# Refining a nanobody against a NifU domain protein

The target is the NIF system FeS cluster assembly NifU N-terminal domain-containing protein from Candidatus Sungbacteria.

Target sequence: MTLYRQEIIERYRFPRYKGVIKNPHAQAEKINSFCGDEIALFLRLNDEKSQVAEARFDGQGCALMTASADILCEAVQGKTSDDLRKFSAEDLLQIYGEAPSPGRLKCLLLPYEALKSATTLL

Starting nanobody, numbered sequentially: QVQLQESGGGLVQAGGSLRLSCAASGSILSILFMDWDRQAPGKQRELVATILERGTTVYADSVKGRFTISRDNAKNTVYLQMNSLKPEDTAVYYCNAAILTLGGPAEDYWGQGTQVTVSS

Computed backbone of the complex, before any changes:
């Protein structure tokens, strides 16, 4: 838990992928009804529409949700639609290092839900 | 139209056991994760246990060692085995799932709840 806290703080304060894509190939929005965290995820494919060329997120939420979204946008760069369909919550947890409590897990998974939703639109 | 249906609640003496079931029906492509929440009268809803698509489980500290979540993907059903029940486990238990539907986005679905009452 301690090691990931430093990366969470850094990604929360200085996210690399926060922003919107005006004409995305897919986007999705999710809200966590327990804490009110909200996320929008945007995907744009390359010209051949074979791989993710750009991923961005916007939203308001806790540091864990924001860091998760930033890490996720980074992880999907260059992925195919099939890669995105195969991407699991456990794959995201491997990046995180260990399973958090259920409440913190919901914050971690909110961007993942948005990704899966956006992937259906590709 | 996805529906979640909980069952298995009831009245039980402290120290006893119950097994809850939550069955998902409808046009389901995949279930990304499922969890059990509970809400006692006058209390905030509490997340109890979560099971992920590939079987990873996470528990609230208040139930670790006593409750076990499991899933049967062929039946789109999640179970909560509750052992060593205490009066403070008395609550309405809700099934929640993040479900990817055929032709649609992932959405959160909630069941109607099942009452668990633990008498001292």
């Amino acid at each position: 838990m301690t090691l990931y806290r430093q990366e969470i703080i850094e990604r929360y304060r200085f996210p690399r992928y926060k922003g919107v894509i005006k004409n995305p190939h897919a986007q999705a929005e999710k809200i966590n009804s327990f804490c009110g965290d909200e996320i929008a995820l945007f995907l744009r494919l390359n010209d051949e529409k074979s791989q993710v060329a750009e991923a961005r997120f916007d939203g308001q939420g806790c540091a864990l949700m924001t860091a998760s979204a930033d890490i996720l946008c980074e992880a999907v760069q260059g992925k195919t639609s099939d890669d995105l369909r195969k991407f699991s919550a456990e794959d995201l947890l491997q990046i995180y290092g260990e399973a958090p409590s259920p409440g913190r897990l919901k914050c971690l998974l909110l961007p993942y839900e948005a990704l899966k939703s956006a992937t259906t639109l590709l | 139209q996805v529906q979640l249906q909980e069952s298995g609640g009831g009245l039980v003496q402290a120290g006893g056991s119950l097994r809850l079931s939550c069955a998902a029906s409808g046009s389901i492509l995949s279930i990304l994760f499922m969890d059990w929440d509970r809400q006692a009268p006058g209390k905030q809803r509490e997340l109890v246990a979560t099971i992920l698509e590939r079987g990873t489980t996470v528990y609230a500290d208040s139930v670790k060692g006593r409750f076990t979540i499991s899933r049967d993907n062929a039946k789109n059903t999640v179970y909560l085995q509750m052992n060593s029940l205490k009066p403070e486990d008395t609550a309405v238990y809700y099934c929640n799932a993040a479900i990817l539907t055929l032709g649609g986005p992932a959405e959160d679905y909630w069941g109607q709840g099942t009452q668990v009452t633990v008498s001292s």

All structures and outcomes here are computed predictions, not laboratory measurements.

## Candidate 1

Glu53Asp/Ala106Ser is a better predicted binder than the starting nanobody and becomes the parent. In CDR2, Asp53 settles against target Ser88, despite the nearby negative charge of target Glu90. In CDR3, Ser106 replaces alanine's backbone hydrogen bonds with a side-chain bond to target Lys30. Either swap could be responsible.

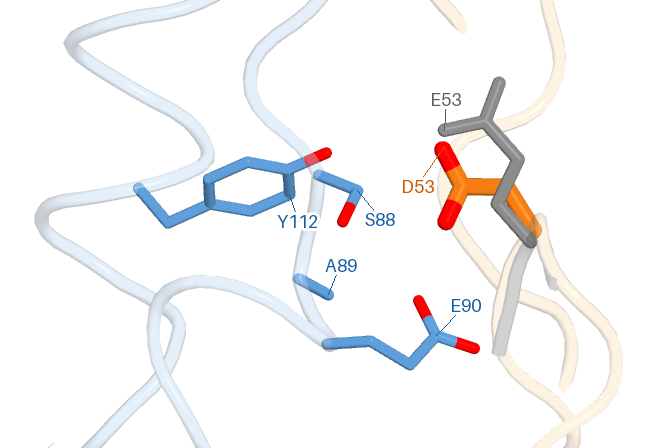
Glu53Asp near target Ser88, Glu90 and Tyr112, with the old side chain gray, the new one orange and target residues blue. Only one of the repeated predictions is pictured each time, with dashes for its possible hydrogen bonds; the discussion ignores those that don't recur across predictions.

## Candidate 2

Phe33Glu/Val58Ala/Ala98Ser is a poorer predicted binder, so the parent stays. Glu33 in CDR1 gains a salt bridge to target Lys106 but gives up phenylalanine's packing, while Ser98 in CDR3 hydrogen-bonds to target Glu113. In CDR2, Ala58 no longer reaches target Leu105, a hydrophobic loss that may outweigh the polar gains.

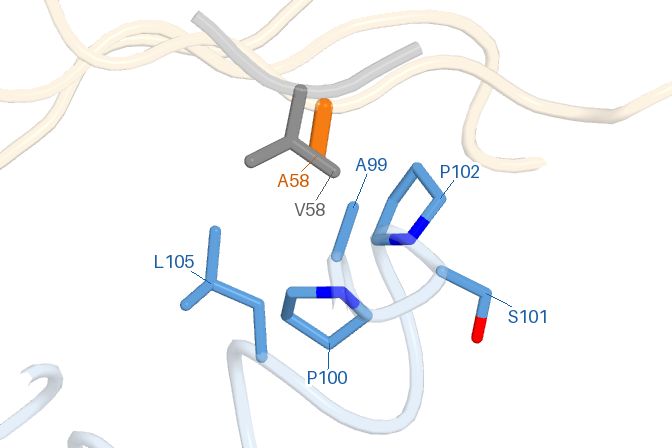
Val58Ala beside target Ser101, Pro102 and Leu105.

## Candidate 3

Thr56Phe/Thr101Glu/Asp108Tyr also yields a poorer predicted binder. Phe56 reaches target Leu93 and Ala99 but lacks the hydroxyl that bonded to target Glu90, a possible cost. In CDR3, Tyr108 switches its hydrogen bond from target Ser33 to Lys106, and Glu101 finds no lasting partner.

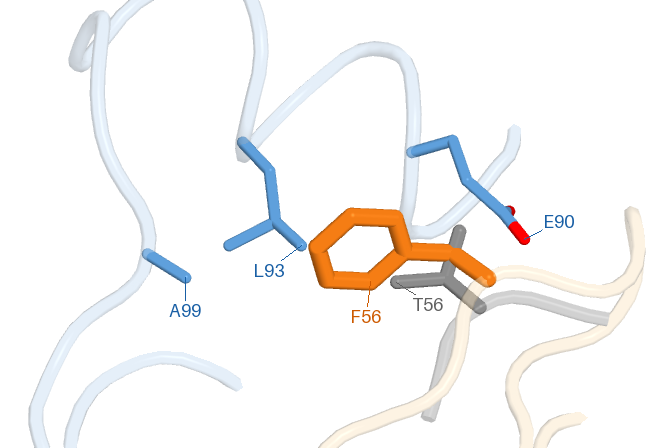
Thr56Phe with target Glu90, Leu93 and Ala99.

## Candidate 4

Phe33Glu/Asp35Met/Gly103Ser gives a better predicted binder, and all three swaps carry forward. Met35 surrenders aspartate's salt bridge to target Lys106, which the binder's Asp108 takes over. Glu33 lies against the like-charged target Glu113, and Ser103 makes no stable contact. Removing one acid while adding another may keep the local charge balanced, but no swap is isolated.

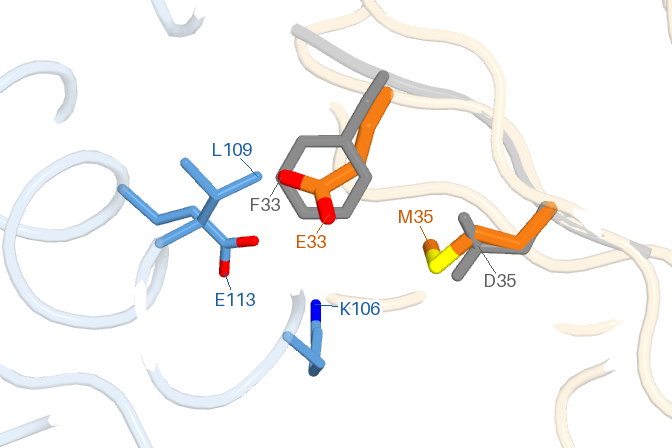
Phe33Glu/Asp35Met facing target Lys106, Leu109 and Glu113.

## Candidate 5

With Ser30Arg/Ala98Ser, the nanobody is a far poorer predicted binder. CDR1 position 30, previously without a regular partner, now places a positive charge near target Lys116, which probably repels it. Ser98 only grazes target Glu113, where alanine packed.

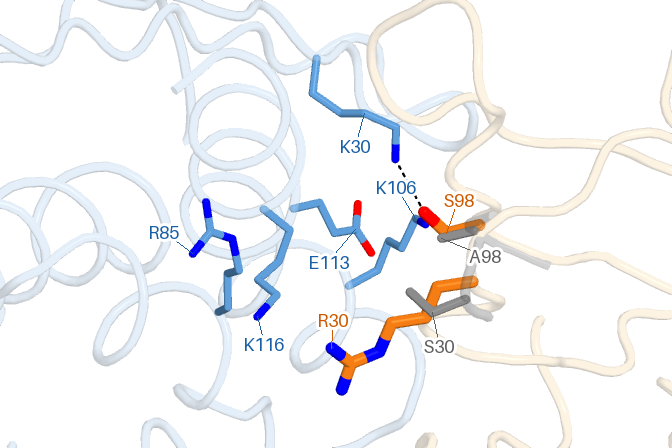
Ser30Arg/Ala98Ser near target Lys106, Glu113 and Lys116.

## Candidate 6

Leu52Ser/Asp53Leu/Thr56Ala makes a far poorer predicted binder, with no reliable placement on the target. In the parent, Leu52 rests on target Ala89 and Glu90, and Thr56 hydrogen-bonds to that glutamate. Shrinking both plausibly undermines CDR2's grip, though Leu53 may contribute.

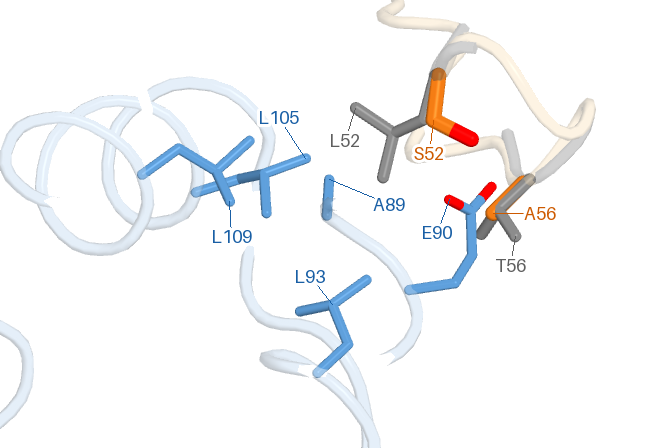
Leu52Ser/Thr56Ala, overlaid on the parent's pose, near target Ala89, Glu90 and Leu93.

## Candidate 7

Arg54Tyr/Tyr59Arg is likewise a far poorer predicted binder whose position cannot be modelled with confidence. The parent's Arg54 hydrogen-bonds to target Ser88 and the Lys86 backbone and pairs with Asp91, a network tyrosine is unlikely to reproduce. Tyr59 merely brushed target Pro102, so losing Arg54 is the likelier cause.

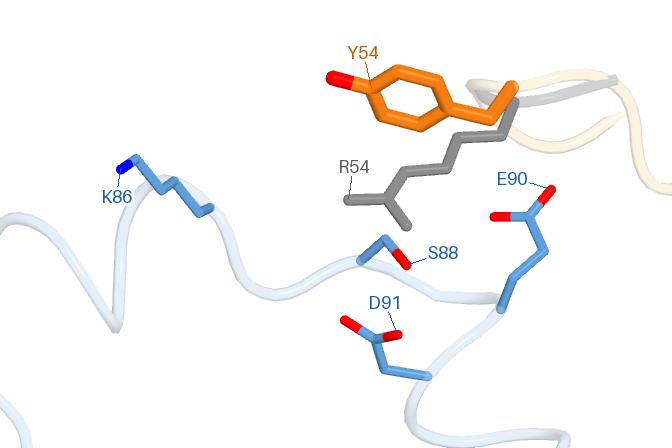
Arg54Tyr, overlaid on the parent's pose, near target Lys86, Ser88, Glu90 and Asp91.

## Candidate 8

Ala98Ser/Leu102Pro/Pro105Lys produces a better predicted binder and becomes the parent. Ser98 now hydrogen-bonds to target Lys30, and the binder's Gly104 backbone bonds to target Ser117. The new Pro102 and Lys105 make little or no contact, so they may act by reshaping CDR3. Ser98 also appeared in two poorer candidates, suggesting that its value depends on its surroundings.

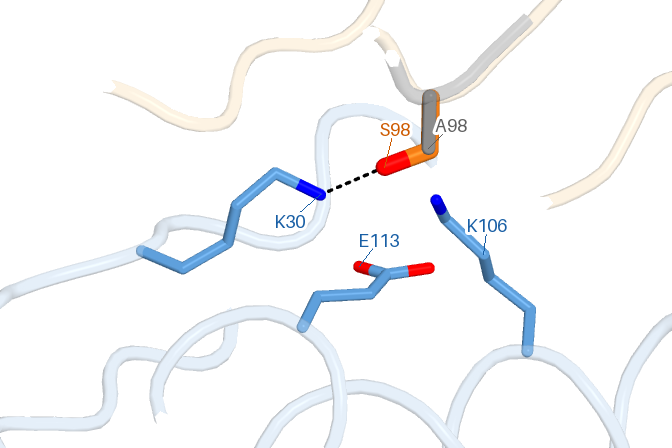
Ala98Ser among target Lys30, Lys106 and Glu113.

## Candidate 9

Glu33Tyr/Val58Phe/Ser98Trp is a far poorer predicted binder. Tyr33 hydrogen-bonds to target Glu113 but forfeits the salt bridge that Glu33 makes to target Lys106 in the current parent. Phe58 shifts from target Ser101 and Pro102 toward Leu93 and Ala99, and Trp98 loses the bond to target Lys30. Framework residues Asp37 and Leu47 leave target Phe34, suggesting that the added bulk displaces the nanobody.

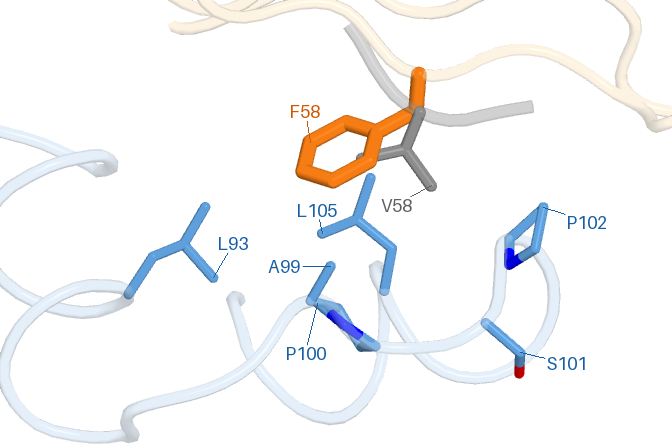
Val58Phe with target Leu93, Ala99, Pro102 and Leu105.

## Candidate 10

Glu33Tyr/Asp108Tyr comes out as a poorer predicted binder. Both tyrosines hydrogen-bond to target Glu113, relieving like-charge contacts. However, both salt bridges to target Lys106 disappear, along with Asp108's links to target Lys30 and Ser33. Pairing with the lysines seems to matter more than avoiding the glutamate.

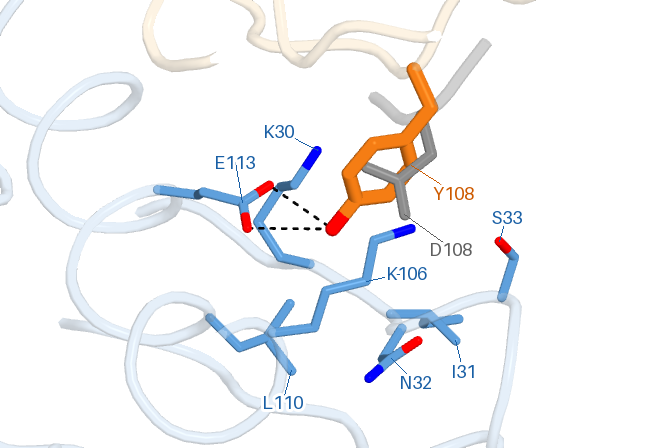
Asp108Tyr near target Lys30, Ser33, Lys106 and Glu113.

## Candidate 11

Ser98Lys/Lys105Arg turns the parent into a far poorer predicted binder. Lys98 forms a salt bridge with target Glu113 but drops the bond to target Lys30, while Arg105 remains peripheral. The binder's Leu100 loses its packing against target Lys116 and Ser117. As with tryptophan, a large residue at 98 may disturb how CDR3 sits.

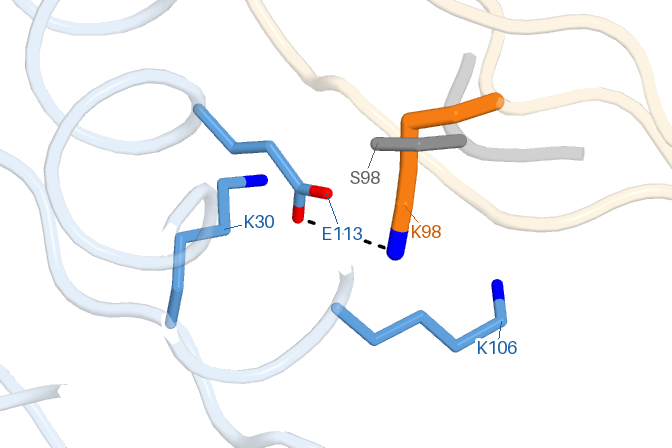
Ser98Lys among target Lys30, Lys106 and Glu113.

## Candidate 12

Glu33Asn/Leu52Lys/Leu100Gln is a far poorer predicted binder, lacking any dependable docked arrangement. The swaps remove a charge that paired with target Lys106, a leucine resting on target Ala89 and Glu90, and another on target Lys116, Ser117 and Thr120. All three CDRs are affected, so the causes cannot be separated.

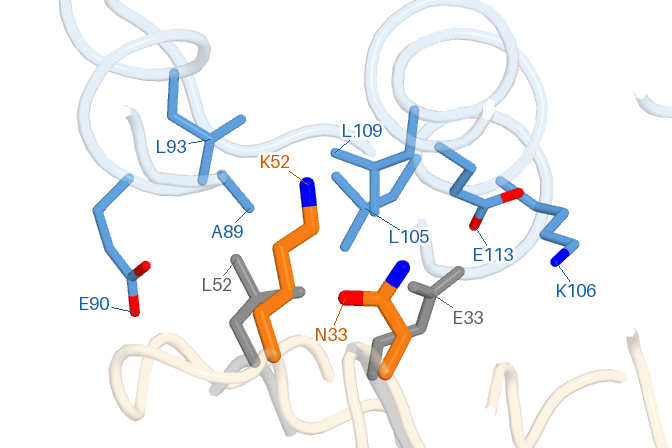
Glu33Asn/Leu52Lys, overlaid on the parent's pose, near target Ala89, Glu90, Lys106 and Glu113.

## Candidate 13

Arg54Lys/Gly55Asn/Val58Ile leaves a poorer predicted binder. Lys54 keeps the charge and packing but loses the hydrogen bonds to target Lys86 and Ser88, suggesting that arginine's branched tip matters. Asn55, like glycine, scarcely meets target Glu90, and Ile58 trades target Ser101 for Ala99.

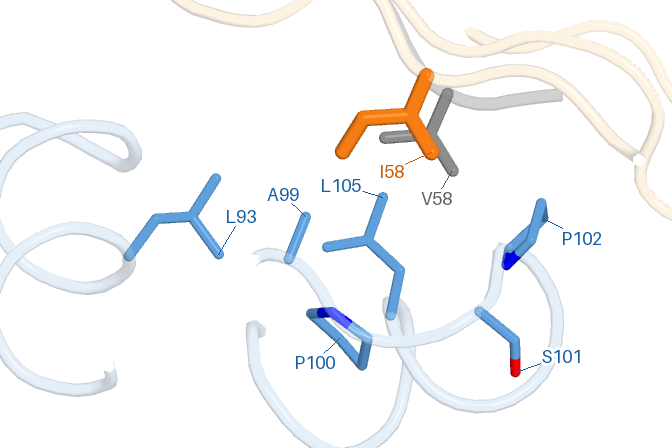
Val58Ile beside target Ala99, Ser101, Pro102 and Leu105.

## Candidate 14

Gly55Asp/Val58Phe/Ser106Thr results in a far poorer predicted binder, although Thr106 adds hydrogen bonds to target Glu113 and Ser117. Asp55 only skims target Glu90. Phe58 again abandons target Ser101 and Pro102, and the binder's Leu47 again leaves target Phe34. This repetition suggests that the ring fits badly.

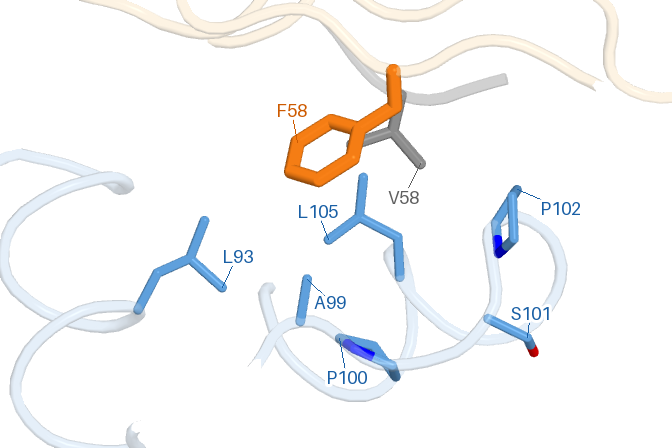
Val58Phe near target Leu93, Ala99, Ser101 and Pro102.

## Candidate 15

Arg54Thr/Val58Ile is a poorer predicted binder, and the parent stands. Short Thr54 retains only a faint contact with target Ser88, losing arginine's hydrogen bonds. Ile58 touches target Ala99 and Leu105 but slips off Ser101 and Pro102. Either change could explain the decline.

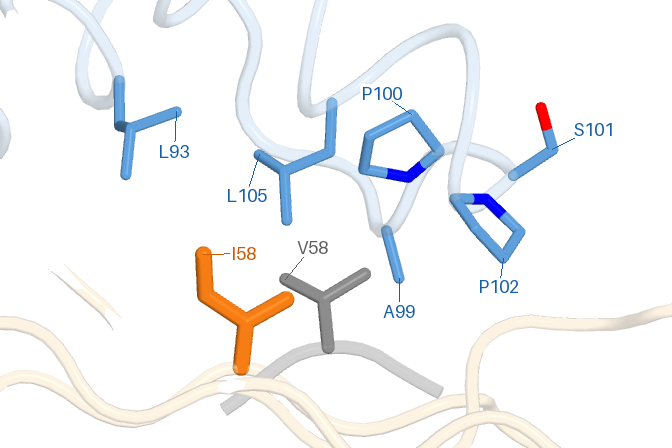
Val58Ile with target Ala99, Pro102 and Leu105.

## The final design and what the target favors

Candidate 8 is the best overall, a far better predicted binder than the start, with a confidently modelled interface. It carries Phe33Glu/Asp35Met/Glu53Asp/Ala98Ser/Leu102Pro/Gly103Ser/Pro105Lys/Ala106Ser.

Final sequence: QVQLQESGGGLVQAGGSLRLSCAASGSILSILEMMWDRQAPGKQRELVATILDRGTTVYADSVKGRFTISRDNAKNTVYLQMNSLKPEDTAVYYCNASILTPSGKSEDYWGQGTQVTVSS

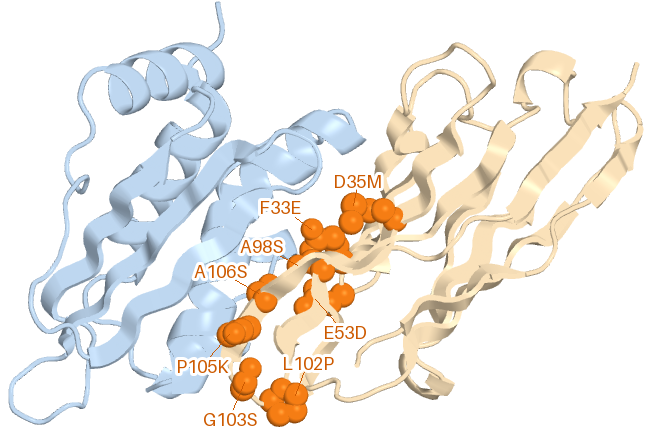
The final complex, with the target pale blue, the binder pale orange and side chains changed from the start as orange spheres.

Because the swaps came in groups, each residue's role is inferred. In CDR2, the predictions favor hydrophobic Leu52 and hydrogen-bonding Arg54 and Thr56 around target Ser88 to Glu90. Compact Val58 suits target Ser101, Pro102 and Leu105, as every candidate with a smaller or larger residue there fared worse.

They also favor acids at binder positions 33 and 108 to meet target Lys106 and Lys30, small serines at 98 and 106, and Leu100 against the helix bearing target Lys116 and Thr120. Framework Asp37, Leu47 and Trp110 cover target Phe34.

The predictions argue against bulk at binder positions 58 and 98, replacing Arg54, making the contacting leucines polar, and adding positive charge near target Lys116. A new salt bridge or hydrogen bond is no guarantee of better predicted binding when existing packing is lost.